The binder covered a broad surface of a bacterial limonene-1,2-epoxide hydrolase domain-containing protein: an exposed strand edge, the hydrophobic side chains beside it, and two flanking helical regions.

Target sequence: MVKPVEIVESFLHALSEREMGVIMSFFNEESSWQNVPHPPPNGVQEIELMFSPIIRKSSKVQWDILSAAYVGNRAWLERIDRFWIDGAEYSVQCNGVFEFDLSKGKIMTVRDYVDLGEWRERLTLARLNE

Starting minibinder, 72 residues: MKERKVNLGSVGPAAAMVLILMDQFQNNPNFDIKDAAFLLDPKERKVGRSQFSGKDLELFDRFVEIVRKKLS

Structure prediction before any mutation:
């Protein structure tokens, strides 16, 4: 039986290698990845649509864990998700609850808690009405 | 010179990609609008669109229309 920390470390490694096939191997039809409070992508196909554009465009990906707690089949991961795209380093700081199927080594649910107010200010500064 | 560093705040990957594309559109004179073409696919647009509400969704829809016009 795989431990949660081993699943997390392997998943973060797959992200850093930008290997979409390996990344997607951590999910199945029952998996969901929610950015609370928004509706989650559900299942392998929708989760792939979530990850594929940013992974494909990134020249480097590094998700850094700031702090973590592991209890039973769950992990609480405070992290900075970094993506390097077209001459810029983009970072996201978030805190997520991961739930695993330890017998299959799968990520079953993710709930990332986000702060919509921070990015909204950036959107209002965009030149979108031109 | 040093790469730009942009803190997107606390968002998920689907929202992050949209914000990155908007930042690149606004701030990168060499931005290739084809990088945003996936937003024209109904399935991918639904995934990204679900991450926005209210005024943010209006901005999302406006950005998609900009992409559509530039690629038409």
């Amino acid at each position: 039986m795989v431990k949660p920390v081993e699943i997390v470390e392997s998943f973060l490694h797959a992200l850093s290698e930008r290997e979409m096939g390996v990344i997607m191997s951590f999910f199945n039809e029952e998996s969901s990845w929610q950015n609370v409070p928004h509706p989650p992508p559900n299942g392998v196909q929708e989760i792939e649509l979530m990850f594929s554009p940013i992974i494909r465009k990134s020249s480097k990906v590094q998700w850094d864990i700031l702090s973590a707690a592991y209890v039973g089949n769950r992990a609480w991961l405070e992290r900075i998700d970094r993506f390097w795209i077209d001459g810029a380093e983009y970072s996201v700081q978030c805190n997520g609850v991961f739930e695993f199927d330890l017998s299959k080594g799968k990520i079953m649910t993710v709930r990332d808690y986000v702060d919509l107010g921070e990015w909204r200010e950036r959107l209002t500064l965009a030149r979108l009405n031109e | 010179m040093k790469e730009r560093k942009v803190n997107l705040g606390s968002v998920g990957p689907a929202a992050a990609m949209v914000l990155i594309l908007m930042d690149q559109f606004q701030n990168n004179p060499n931005f290739d609008i084809k990088d945003a073409a996936f937003l024209l696919d109904p399935k991918e647009r639904k995934v990204g669109r679900s991450q926005f509400s209210g005024k943010d969704l209006e901005l999302f829809d406006r950005f998609v229309e900009i992409v559509r016009k530039k690629l038409s």

The binder's short strand and following loop ran along target E89 to Q93. Its first helix lay against target M50, I54, Y90 and W119, while its other three helices reached the flanks. All structures and binding effects described here were computed, and none was measured in an experiment. Each step altered the running best, initially the starting design.

The first step, S10I in the binder's loop, was predicted to diminish binding. Serine had hydrogen-bonded to the backbone of target Q93 and Y113. Isoleucine packed against target Q93, C94 and V114, but this apparently did not make up for the missing hydroxyl, so serine stayed.

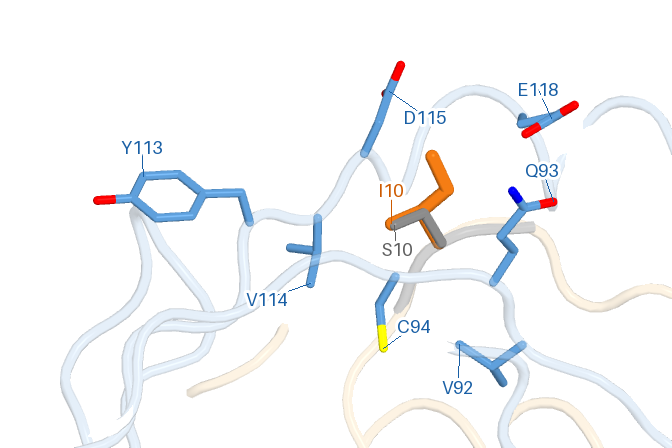
S10I near target Q93, Y113 and V114, with the old side chain gray, the new one orange and target residues blue. These views use one predicted model apiece and draw its polar contacts as dashes; the discussion ignores those that don't recur across predictions.

Together, N7D, L8H and Q24I were expected to reduce affinity sharply. Binder N7 had bonded through its backbone to target R122, L8 had rested on target Y90 and V92, and Q24 had hydrogen-bonded to target I85 and Y90. The variant could not be placed reliably and was dropped. Losing either leucine's hydrophobic fit or glutamine's amide could have contributed.

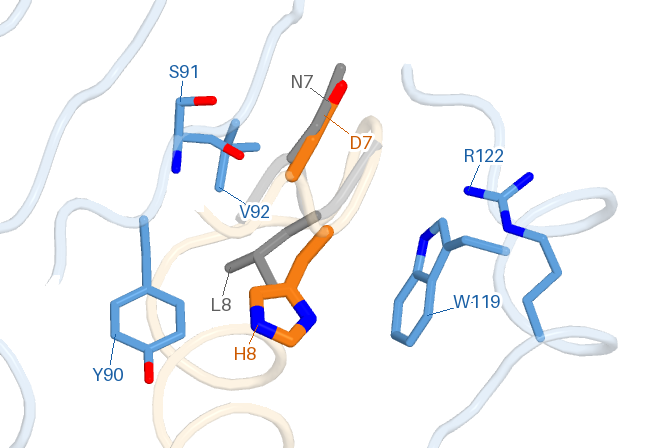
L8H and N7D near target Y90, V92 and R122.

V6W, in the binder's strand, was predicted to diminish binding and was not kept. Tryptophan preserved the backbone pairing with target E89 and S91 and the packing on Y90. Elsewhere, binder Q24 lost its bond to target I85, and binder P13 traded target M50 for W33, suggesting that the bulky ring disturbed the first helix.

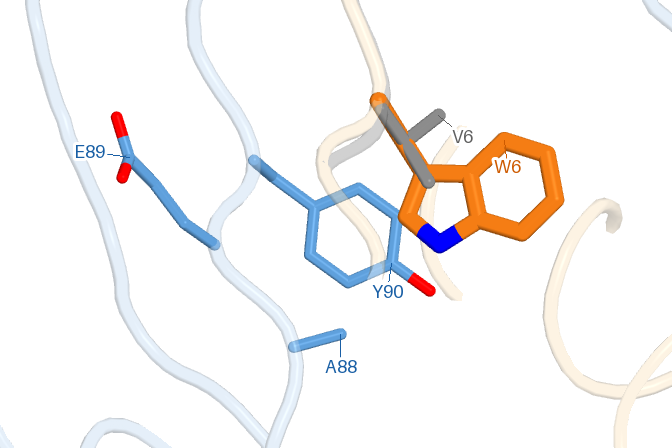
V6W beside target A88, E89 and Y90.

Affinity was expected to stay about the same with R62L, in the binder's fourth helix. Both side chains only grazed the region around target N129, which may explain why the charge mattered little. The starting design remained the running best.

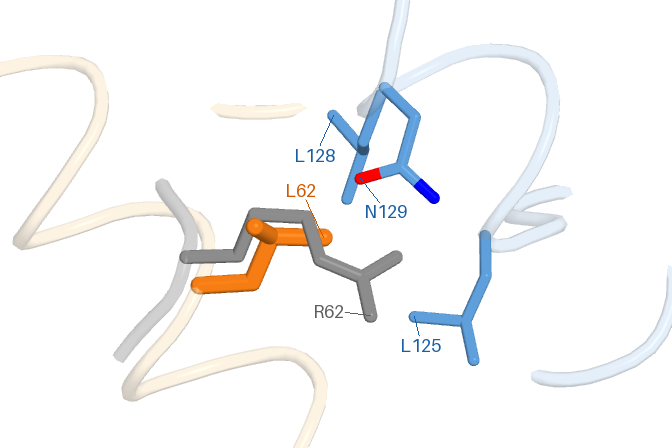
R62L near target L125, L128 and N129.

The loop substitution G12L was predicted to diminish binding greatly. Glycine had scarcely met the target, whereas leucine reached target W33, N35, P41 and M50. These added contacts did not explain the result, though crowding or backbone strain was possible. Glycine was retained.

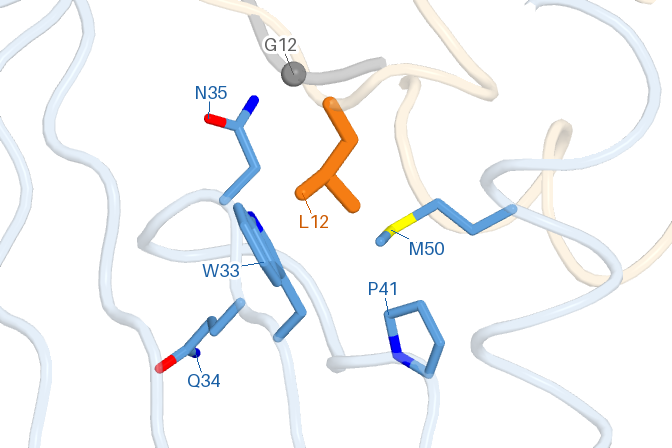
G12L among target W33, N35, P41 and M50.

A step combining K5R, A14N and D56R was expected to reduce affinity and was discarded. Binder R5 gained a salt bridge to target E89, and N14 packed against target M50. At binder position 56, however, a salt bridge to target R120 and packing on W119 and L123 gave way to a positive charge near target R122. That reversal was a plausible cause, but it was never tested alone.

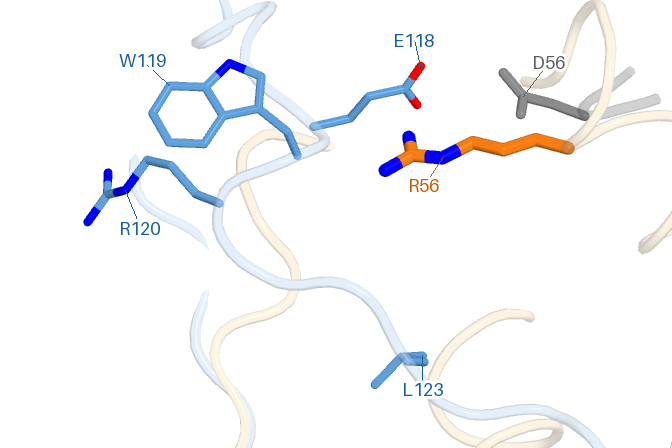
D56R near target W119, R120 and L123.

V6G, P13D and E44K were predicted to diminish binding severely, and none was kept. No dependable bound arrangement emerged. Binder V6 had packed against target Y90, P13 against target M50 and W63, and E44 against target L49. Glycine may have loosened the strand, and aspartate would have brought a charge to a hydrophobic patch.

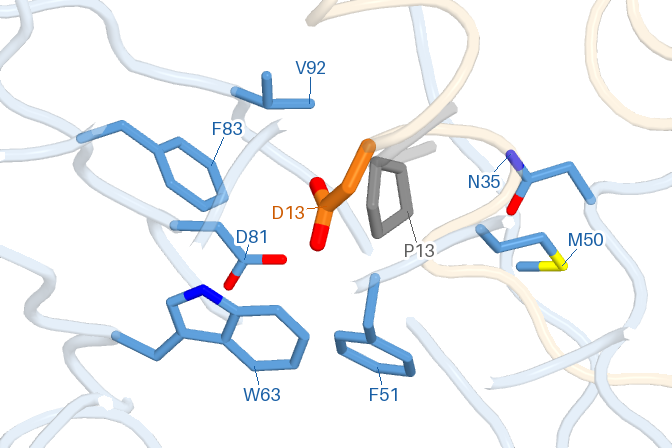
P13D near target M50, F51 and W63.

Three substitutions in the binder's first helix, A16F, L19F and F25Y, were expected to reduce affinity markedly. Binder A16 had just reached target I54 and V92, L19 had lain against target W119 and L123, and F25 had lacked a consistent partner. The larger rings at 16 and 19 may not have fitted, but the complex was too uncertain to tell. The running best was unchanged.

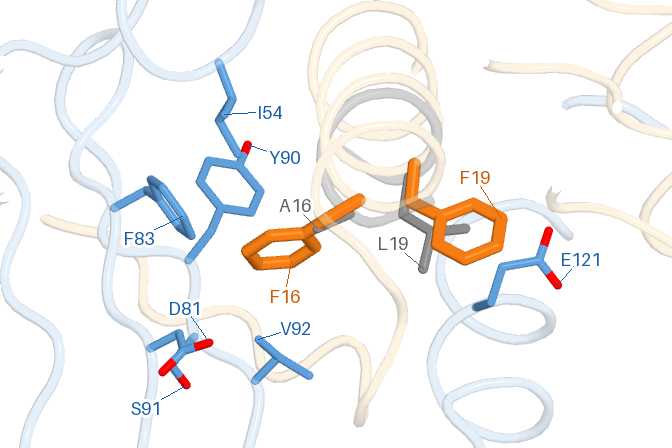
A16F and L19F near target I54, Y90 and V92.

Next came R4F, F38H and D56E, a set predicted to diminish binding. Binder F4 kept the strand pairing but lost packing on target A88, while H38 still met target P53. Binder E56 preserved the salt bridge to target R120 but exchanged W119 and L123 for L116. Keeping that charge thus seemed insufficient in this combination, which was set aside.

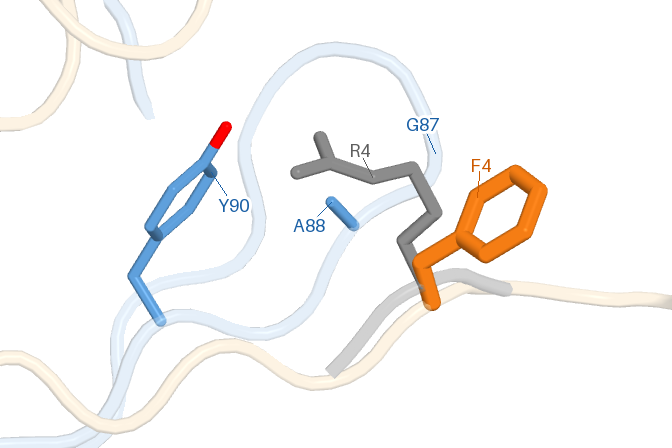
R4F beside target G87, A88 and Y90.

N7D, M22N and Q24Y were expected to reduce affinity steeply and were not adopted. The variant's placement was unreliable, leaving only the old contacts as clues. Binder M22 had offered a hydrophobic side chain to target L123 and L128, a role ill suited to asparagine. As in the second step, N7D coincided with loss of the binder's Q24 amide, so their effects could not be separated.

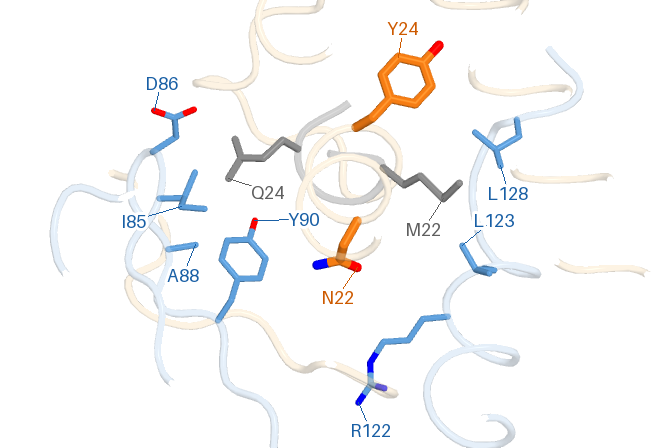
Q24Y and M22N, laid onto the earlier design's pose, near target I85, Y90, L123 and L128.

On its own, I20F in the first helix was predicted to diminish binding substantially. Phenylalanine still touched target I85 and Y90 but met K57 in place of I54. Nearby, binder D23 lost its hydrogen bond and packing with target Y90, and binder Q24 lost its bond to target I85. The ring probably displaced these polar neighbors, and isoleucine stayed.

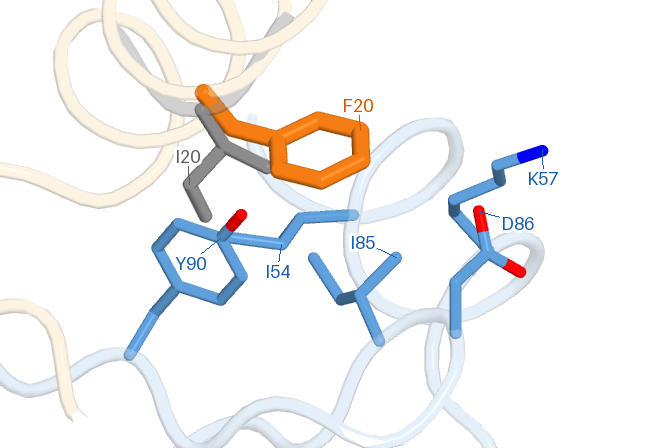
I20F among target I54, K57, I85 and Y90.

V47I, in the binder's third helix, was predicted to boost binding and became the running best. Isoleucine kept valine's contacts with target L49 and M50 and also reached E46. One extra carbon apparently filled the space against this target helix better. Elsewhere, binder N7 went from hydrogen bonding with target R122 to packing against it.

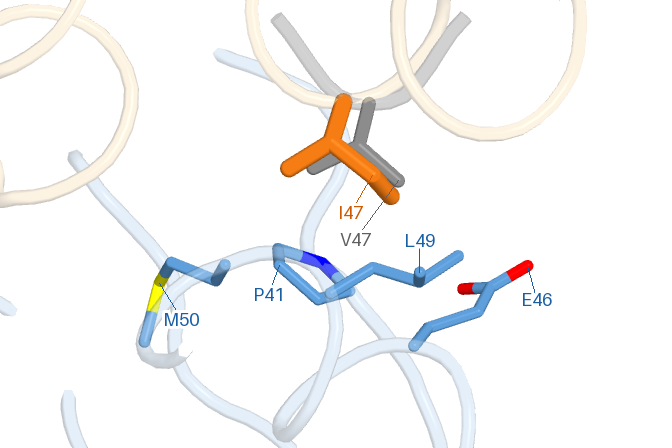
V47I beside target E46, L49 and M50.

Adding N7Y, A15Q and F38Y was expected to enhance affinity, and all three were carried forward. On the binder's strand, Y7 extended its packing from target R122 to V92 and Q93. In the first helix, where alanine had lacked a steady partner, Q15 hydrogen-bonded to target H38 and lay against L116. Binder Y38 simply maintained contact with target P53. Positions 7 and 15 therefore looked the likelier contributors, although this step isolated neither.

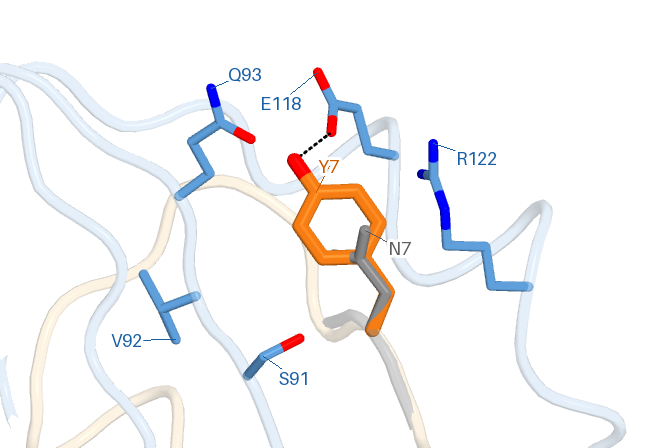
N7Y near target V92, Q93 and R122.

The reversion I47V was predicted to diminish binding greatly. Valine touched only target L49, losing E46 and M50, while binder Y7 and V11 both lost target V92. Isoleucine was retained, and its reach seemed to help seat the wider interface.

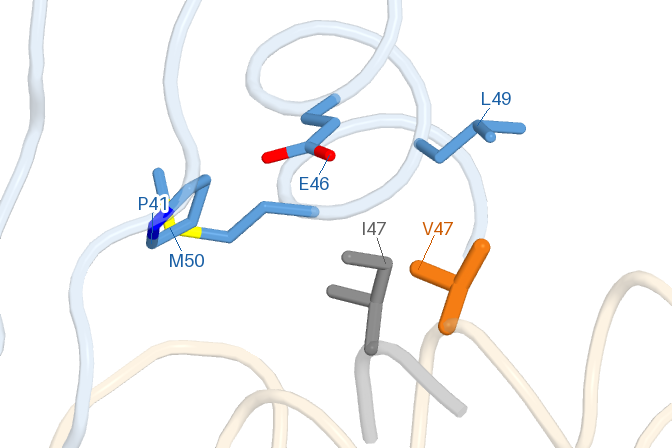
I47V beside target E46, L49 and M50.

Q15R, in the first helix, was expected to reduce affinity sharply. Arginine still packed against target L116 but lost the hydrogen bond to target H38, and binder V11, F52 and D56 all lost contact with L116. The site appeared to suit a neutral amide better than a longer, charged side chain, and glutamine stayed.

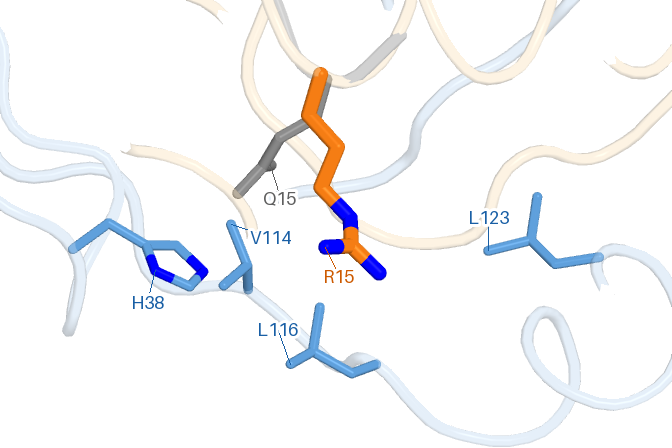
Q15R near target H38, V114 and L116.

In combination, R4E, F25D and I47V were predicted to diminish binding severely. Binder E4 preserved the backbone pairing with target E89. Binder F25 had by now come to rest on target R127 and L128, but neither D25 nor V47 held a lasting target contact. The earlier single reversion implicated valine, and losing the aromatic ring may have added to the cost. The set was discarded.

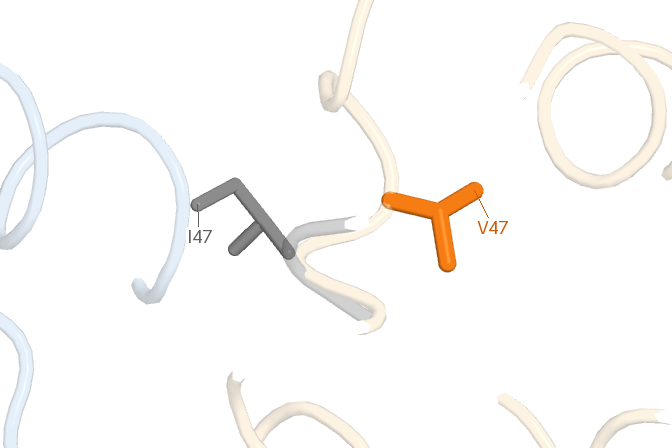
I47V, with the old binder laid onto the new pose and no target residues drawn.

The best design overall carried N7Y, A15Q, F38Y and V47I. Together they were expected to enhance affinity greatly over the start, and the interface was modeled with confidence.

Final sequence: MKERKVYLGSVGPAQAMVLILMDQFQNNPNFDIKDAAYLLDPKERKIGRSQFSGKDLELFDRFVEIVRKKLS

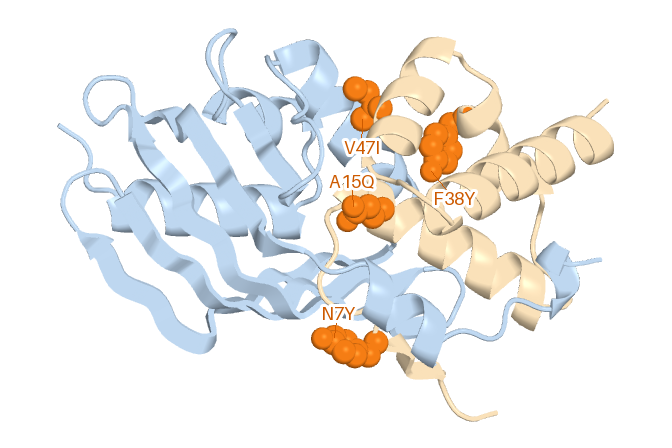
The whole final complex, with the target pale blue, the binder pale orange and side chains that differ from the start as orange spheres.

For this target, the predictions favored a binder strand paired with target E89 and S91, followed by a loop with a small hydroxyl side chain at position 10 and glycine at 12. Single substitutions also supported valine at binder position 6, isoleucine at 20 against target I85 and Y90, glutamine at 15 toward target H38, and isoleucine at 47 against target E46, L49 and M50. Grouped substitutions gave weaker support for an aromatic ring at binder position 7, nonpolar residues at 8, 13, 22 and 25, an amide at 24, and aspartate at 56 opposite target R120. The predictions argued against added bulk at binder positions 6, 12 and 20, arginine at 15, a shorter side chain at 47, and trading the loop's hydrogen bonds for extra packing.